# Nanobody variants against a Sporocytophaga response regulator receiver domain

The target was a response regulator receiver domain protein from Sporocytophaga.

Target sequence: MDQIFVIDDDSISNFLVEKLLVKLNFCKEVKIFTNGLEAYRHLLVSEKLPSLIFLDIDMPVMDGYEFINQLKKSGLDKKIPVLVFTNFNREEEKLRLLGDFKVVQKPLTLEKMQMLFPATAF

Starting nanobody, numbered sequentially along the chain: EVQLVESGGGTVQPGGSLRLSCEVSGTFAGIKGMGWDRQAPGKQRELVATIRSNGITIYADSVKGRFAISRDKDKNTVYLEMNNLKPEDTAVYYCDVFYQPPGSTRKVVSWGQGTQVTVSS

Structure prediction before any mutation:
């Protein structure tokens, strides 16, 4: 993959995800955003779209639900795969009402990456 | 490019202790973190511990309270103190460094050849 967005306000989670993605050589670039608004504004002005978004739900300013809603309004949800990547909670059914998004429990691991991308050699 | 040299592995009884060391040498624009992974027989490689450049430490749940990671910034050496070792800690332990090469916008992770830790009764 070329570019991946990681959208999460937790600096420890962001560090671990970036380190794993780099270790696996999964993408050329990881861009980290600490809230949905930062990420969405970048999408509006960028000529290049990310190949994949890892999205946390519980964030300040613009949470993951609001971010997903903005993607759907702009049609970007059909161009960019989104993986919801969060601590386990009871909101999984709410996310399905917004669309068919995979939800993955933190932390991201090699085992989870193999489950998510079975055609990729790690 | 960097080189990593691991040491300190061996065989111990359950409840025993070991101290792993890893020296990192070579050229880099900046280190983001250093750490230890392990791979047990028949299992995937997993994070054990990492220490960020700002000193924040991160541990796998399975080793919290038993393992301690530390770093000597002057030597670019990372240590893993392993206490109260259990048979499930048996694995090859790999040192890694997460860094930015000079003149590159890309970050990389490099790792060593590994050192065997065996915990058996």
């Amino acid at each position: 993959m070329d570019q991946i967005f990681v959208i999460d306000d937790d600096s420890i989670s962001n560090f671990l995800v970036e380190k794993l993605l780099v270790k696996l050589n999964f993408c050329k670039e990881v861009k980290i955003f600490t809230n949905g608004l930062e990420a969405y504004r970048h999408l509006l002005v960028s000529e290049k779209l990310p190949s994949l978004i890892f999205l946390d739900i519980d964030m300040p300013v613009m949470d993951g639900y609001e971010f997903i809603n903005q993607l759907k309004k702009s049609g970007l949800d059909k161009k960019i795969p989104v993986l919801v990547f969060t601590n386990f909670n009871r909101e999984e059914e709410k996310l399905r009402l917004l669309g068919d998004f995979k939800v993955v429990q933190k932390p991201l691991t090699l085992e989870k990456m193999q489950m998510l991308f079975p055609a990729t050699a790690f | 490019e960097v080189q990593l040299v691991e040491s300190g592995g061996g065989t111990v009884q359950p409840g025993g202790s070991l101290r792993l060391s890893c020296e990192v040498s070579g050229t880099f624009a900046g280190i983001k973190g250093m750490g230890w992974d392990r791979q047990a027989p028949g299992k995937q490689r997993e994070l054990v511990a990492t220490i960020r450049s700002n000193g924040i430490t991160i541990y796998a749940d399975s080793v919290k309270g038993r393992f301690a990671i530390s770093r000597d910034k002057d030597k670019n050496t990372v240590y893993l103190e392993m206490n109260n070792l259990k048979p499930e800690d048996t694995a090859v332990y790999y040192c890694d460094v997460f860094y930015q090469p000079p003149g590159s916008t890309r970050k990389v992770v490099s790792w060593g050849q590994g050192t065997q830790v065996t915990v058996s009764s």

All structures and effects on binding described here were computed rather than measured.

## 1. p.Gly33Tyr/p.Gly35Asp/p.Val109Ala

In the binder's CDR1, Gly33 and Gly35 grazed target Phe15 and Lys19, respectively, while Val109 in CDR3 rested against target Lys23. For binding to the target, the three replacements were predicted to be strongly detrimental, and the starting design remained the current lead.

No reliable binding pose emerged. Side chains added at the two glycines may have caused crowding, and alanine offered less surface to Lys23, but these effects could not be separated.

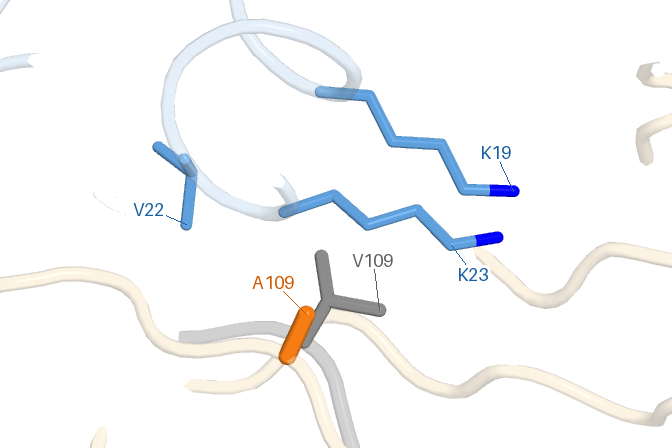
The p.Val109Ala replacement, laid onto the earlier pose near target Lys19, Val22 and Lys23, with the old side chain gray, the new one orange and target residues blue. Dashes in these pictures mark polar contacts in a single prediction; only those that persist from model to model count as bonds in the text.

## 2. p.Phe98Glu/p.Arg106Tyr

Both positions lay in CDR3, where Phe98 packed against target Phe15, Glu18, Lys19 and Val22, and Arg106 only brushed target Lys28. Following these replacements, the binder was expected to bind less tightly than the current lead, and both were dropped.

The nanobody adopted a different pose, with Glu98 against target Arg90 and Tyr106 against target Val104, Gln105, Glu111, Lys112 and Met115. Exchanging an aromatic ring for a charge may have undermined the original site, although the tyrosine could also have favored the move.

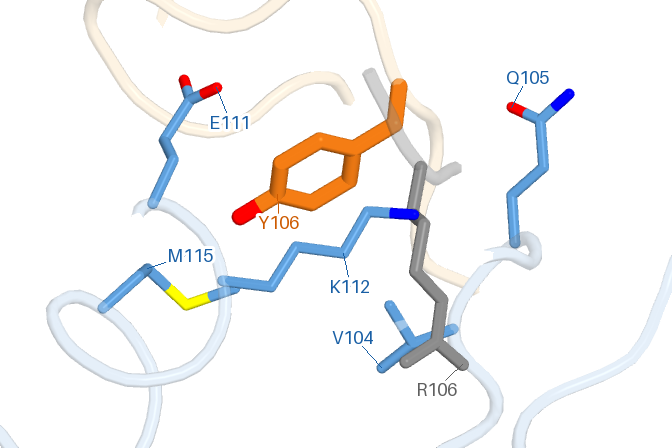
The p.Arg106Tyr replacement, with the old binder laid onto the new pose, beside target Val104, Gln105, Glu111, Lys112 and Met115.

## 3. p.Lys32Leu/p.Pro101Arg/p.Val108Trp

Binder Lys32 in CDR1 lightly touched target Phe15. In CDR3, Pro101 had no consistent partner and Val108 skimmed target Val22. This variant gained predicted affinity and became the current lead.

Leu32 and Trp108 remained just as peripheral, and Arg101 found no steady contact. Elsewhere, binder Gln44 stopped packing on target Leu110, and binder Ile58 on target Phe15. The contacts therefore did not explain the gain, and no single replacement could be credited.

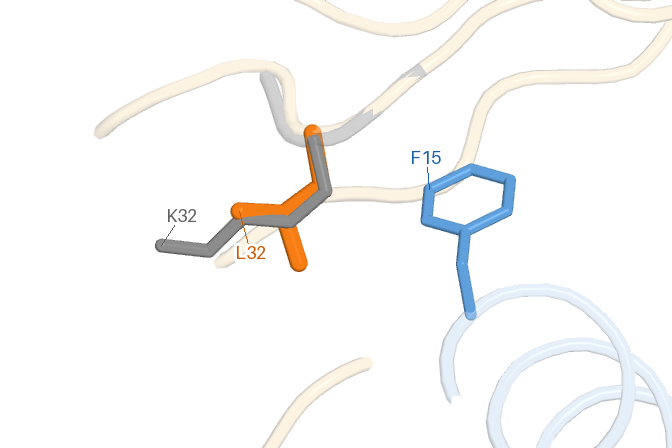
The p.Lys32Leu replacement beside target Phe15.

## 4. p.Arg101Pro/p.Lys107Pro/p.Val109Tyr

Within CDR3, Arg101 had no steady contact, Lys107 packed on target Glu18 and formed a salt bridge with it, and Val109 now lay against both Val22 and Lys23 of the target. The combination was computed to be highly detrimental to binding and was discarded.

The prediction gave no dependable pose. Proline at 107 removed the charge that paired with Glu18 and would have constrained the loop's backbone, while tyrosine may have been too large for position 109.

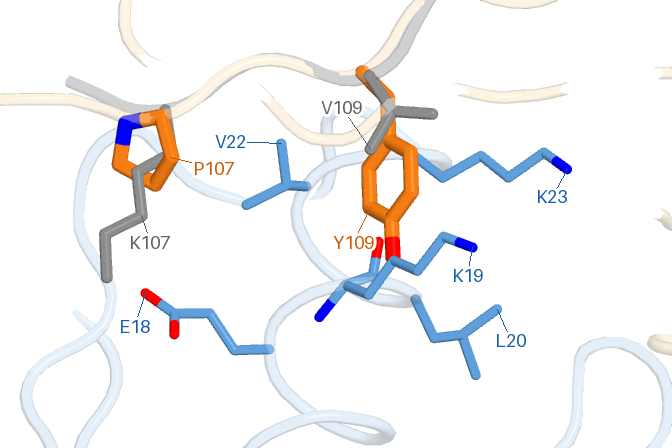
The p.Val109Tyr and p.Lys107Pro replacements, laid onto the earlier pose near target Glu18, Lys19, Leu20, Val22 and Lys23.

## 5. p.Gly35Ser/p.Ile56Val/p.Lys107Gly

Binder Gly35 was in marginal contact with target Lys19, as was Ile56 in CDR2 with target Ile12, while Lys107 held its salt bridge to target Glu18. With these replacements, the nanobody was predicted to bind far less tightly, so the current lead stood.

Again the complex could not be modelled with confidence. This variant shared the loss of Lys107 with variant 4 and the loss of Gly35 with variant 1, making both plausible causes.

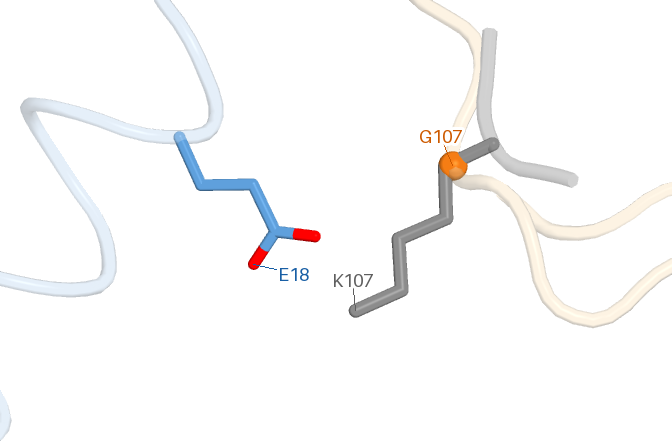
The p.Lys107Gly replacement beside target Glu18.

## 6. p.Val109Ile

Binder Val109 sat against target Val22 and Lys23, and isoleucine lengthened it by one carbon. The variant lost predicted affinity and was not kept.

Ile109 preserved both contacts and also reached target Lys19, so touching more residues did not mean a better fit. The extra bulk may have disturbed the lysines, which formed salt bridges with binder Asp96 and, in the case of Lys23, binder Asp37.

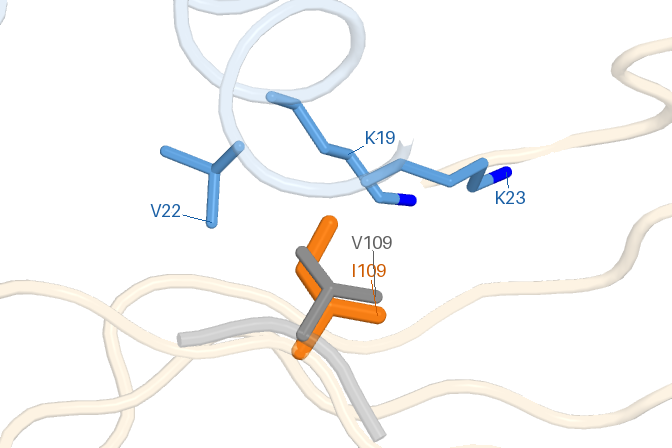
The p.Val109Ile replacement among target Lys19, Val22 and Lys23.

## 7. p.Thr50Asp

Thr50 in CDR2 formed a hydrogen bond with target Lys19. Aspartate at this position was predicted to be beneficial for binding, and the variant became the current lead.

Asp50 made a salt bridge with Lys19 and packed against both that lysine and target Phe15, while binder Ile58 regained its contact with Phe15. The likely reason for the gain was charge complementarity: a short acidic side chain replaced a neutral hydroxyl, giving the positive lysine a second negative partner alongside binder Asp96.

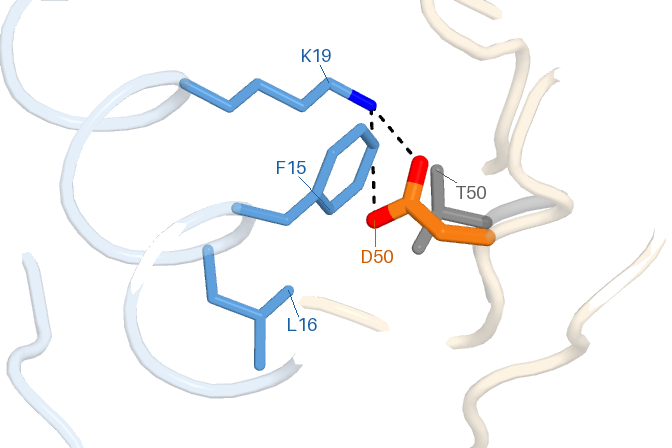
The p.Thr50Asp replacement near target Phe15, Leu16 and Lys19.

## 8. p.Asp50Thr/p.Arg106Phe

Binder Asp50 paired with target Lys19 and leaned on target Phe15, whereas Arg106 in CDR3 only skirted target Asn25 and Lys28. After these replacements, modelled binding was much weaker, and the current lead was retained.

Thr50 still packed on Phe15 but offered Lys19 only a hydrogen bond, and Phe106 made glancing contact with target Lys28 and Glu29. Losing the salt bridge probably hurt. Since the drop exceeded the gain in variant 7, the poorly engaged phenylalanine may have added to the cost.

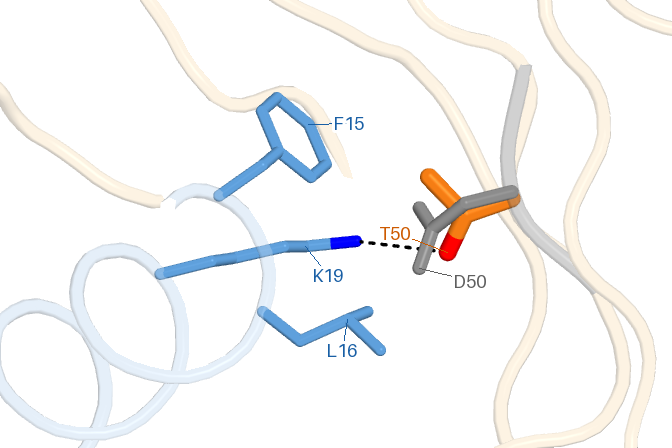
The p.Asp50Thr replacement near target Phe15, Leu16 and Lys19.

## 9. p.Leu32Asp/p.Val109Thr

Binder Leu32 lay at the fringe of target Phe15, and Val109 packed on target Val22 and Lys23. This variant lost a great deal of predicted affinity and was set aside.

Both new residues kept the same neighbors, and binder Gln44 even recovered its packing on target Leu110, so the contacts alone did not explain the loss. Chemistry offered a possibility: each replacement put a polar group beside a nonpolar target side chain, where shedding water would be costly.

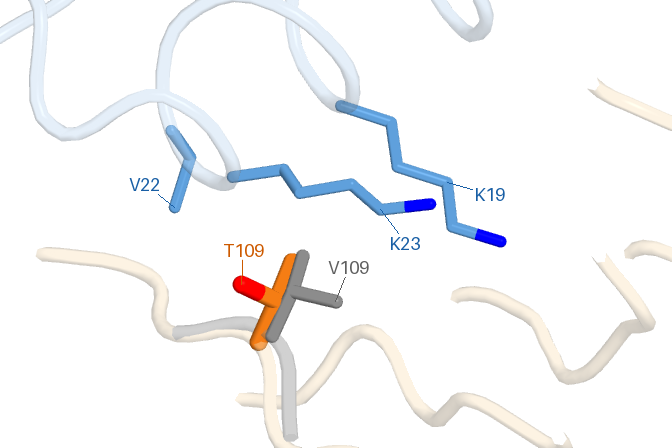
The p.Val109Thr replacement among target Lys19, Val22 and Lys23.

## 10. p.Ser104Thr

Ser104 in CDR3 had no lasting contact with the target. For binding, the replacement was predicted to be about neutral, and the current lead kept its serine.

Thr104 had no steady partner either. An added methyl group away from the interface presumably had little to act on.

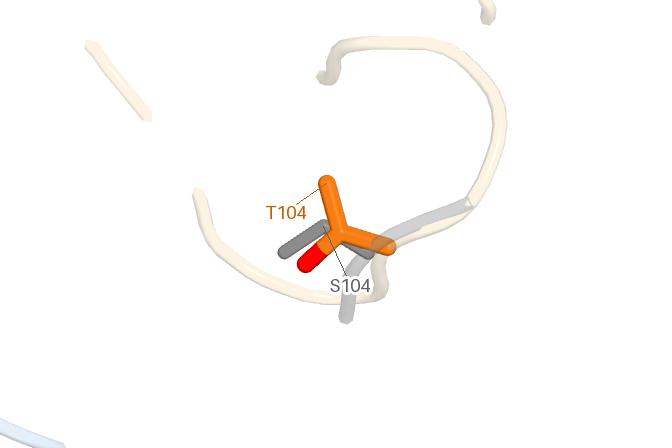
The p.Ser104Thr replacement, with no target residue close enough to be drawn.

## 11. p.Leu32Ile/p.Asp50Ala/p.Phe98Ile

Binder Leu32 brushed target Phe15, Asp50 touched Phe15 and formed a salt bridge with target Lys19, and Phe98 spanned target Phe15, Glu18, Lys19 and Val22. Following these replacements, the binder was expected to bind much less tightly, and none was carried forward.

No credible pose was found. Alanine could not pair with the lysine, and isoleucine, although hydrophobic, lacked the broad, flat face of Phe98. These two changes seemed likelier causes than the conservative one at position 32.

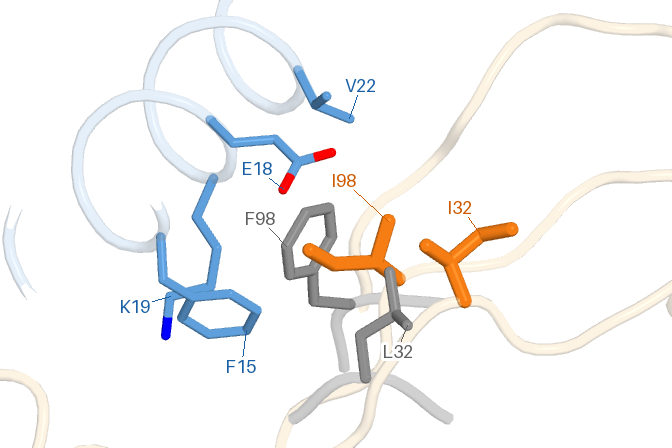
The p.Phe98Ile and p.Leu32Ile replacements near target Phe15, Glu18, Lys19 and Val22.

## 12. p.Asp50Asn/p.Phe98Glu

Binder Asp50 and Phe98 both contacted target Phe15 and Lys19, with the ring also covering target Glu18 and Val22. The variant suffered a large loss of computed affinity, leaving the current lead unchanged.

Its pose was too uncertain to interpret. Asparagine resembled aspartate in shape but lacked its charge. Glu98 apparently could not make up for that, perhaps because it would have faced the like-charged Glu18 and nonpolar Phe15 and Val22.

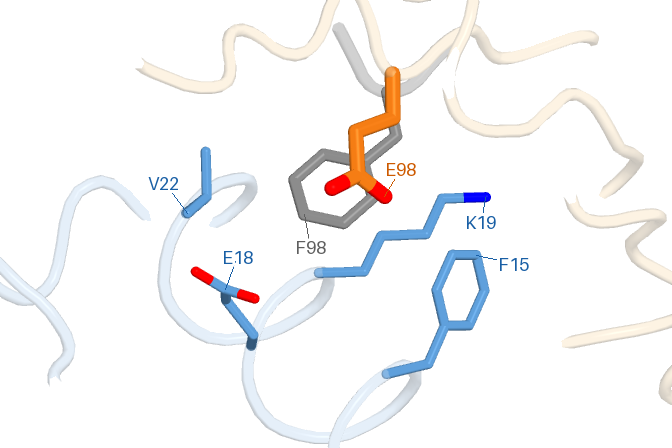
The p.Phe98Glu replacement, laid onto the earlier pose near target Phe15, Glu18, Lys19 and Val22.

## 13. p.Met34Trp/p.Asn54Asp

Neither Met34 in CDR1 nor Asn54 in CDR2 touched the target consistently. Together, the replacements were predicted to benefit binding, and this variant became the current lead.

Trp34 came only into faint contact with target Lys19, and Asp54 had no steady partner. Binder Arg52, however, gained a hydrogen bond to the backbone of target Ser11. The effect may have been indirect, through the positioning of the loops, and could not be assigned to either replacement.

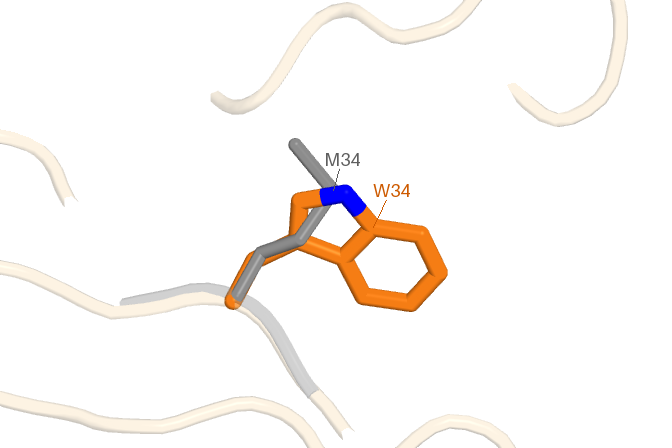
The p.Met34Trp replacement, with no target residue close enough to be drawn.

## 14. p.Gly35Met/p.Asp50Asn/p.Asp96Asn

Three binder residues bordered target Lys19: Gly35 grazed it, Asp50 formed a salt bridge with it while packing on target Phe15, and Asp96 in CDR3 paired with both it and target Lys23. With all three replaced, the nanobody was predicted to bind far more weakly, and the variant was dropped.

No trustworthy pose remained. The two amides removed both of Lys19's acidic partners, and methionine may have crowded the space that glycine had left open.

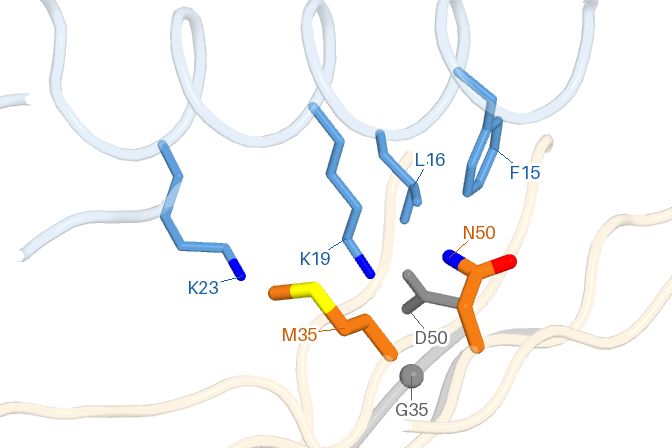
The p.Asp50Asn and p.Gly35Met replacements, laid onto the earlier pose near target Phe15, Leu16, Lys19 and Lys23.

## 15. p.Phe98Gln

Binder Phe98 lay across target Phe15, Glu18, Lys19 and Val22. The glutamine variant lost much of its predicted affinity and was not adopted.

Gln98 packed only on Lys19. This replacement isolated position 98 and suggested that a flexible, polar side chain could not substitute for a ring covering the helix surface. The results with glutamate and isoleucine were consistent with that reading.

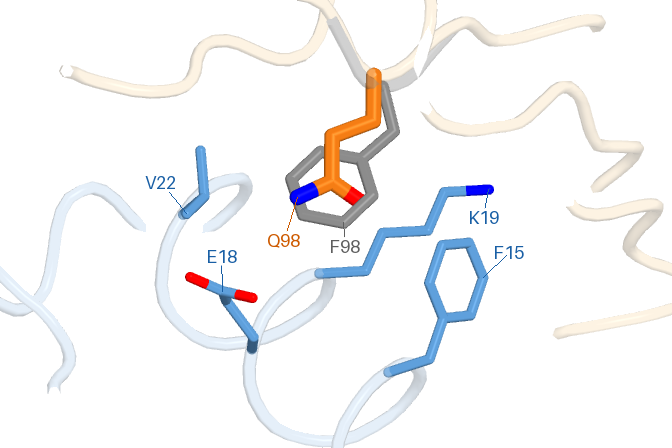
The p.Phe98Gln replacement near target Phe15, Glu18, Lys19 and Val22.

## The final design and what the target wants

Variant 13 was the best overall, with a confidently modelled interface and far better predicted binding than the start. It carried p.Lys32Leu/p.Met34Trp/p.Thr50Asp/p.Asn54Asp/p.Pro101Arg/p.Val108Trp.

Final sequence: EVQLVESGGGTVQPGGSLRLSCEVSGTFAGILGWGWDRQAPGKQRELVADIRSDGITIYADSVKGRFAISRDKDKNTVYLEMNNLKPEDTAVYYCDVFYQRPGSTRKWVSWGQGTQVTVSS

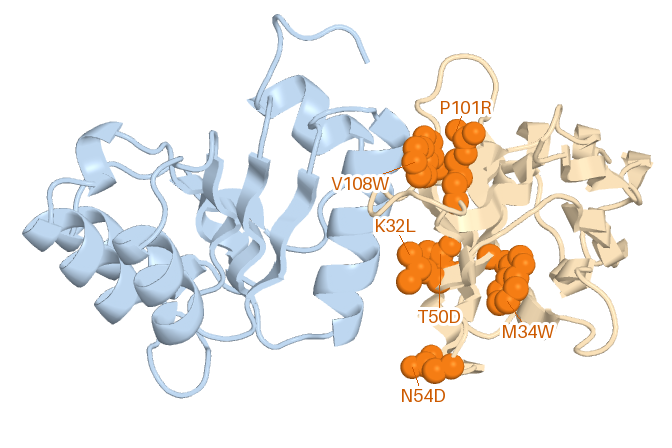
The final complex, with the target pale blue, the binder pale orange and side chains that differ from the start shown as orange spheres.

The predictions favored a binder that met the target's helix from Ser11 to Lys23 with matching charges and close nonpolar packing. Target Lys19 and Lys23 called for acids: binder Asp50 for the first, Asp37 for the second and Asp96 for both. Target Glu18 paired with binder Lys107, although that lysine was never replaced alone. Position 98 favored an aromatic ring over target Phe15 and Val22, and position 109 the compact, nonpolar valine.

Around this core, binder Ile56 and Ile58 covered target Ile12, with Ile58 also reaching Phe15 and Leu16. Binder Arg52 hydrogen-bonded to target Ser11 and packed on Phe15, while framework Trp111 rested on target Lys23 and Gln44 hydrogen-bonded to target Gln114. None of these was tested individually.

The predictions argued against neutralizing the acids around Lys19, removing the ring at 98 or enlarging Val109. More tentatively, because the evidence came from combined replacements, they also disfavored giving up Lys107, adding a side chain at Gly35, and placing an acid at 32 or a polar residue at 109.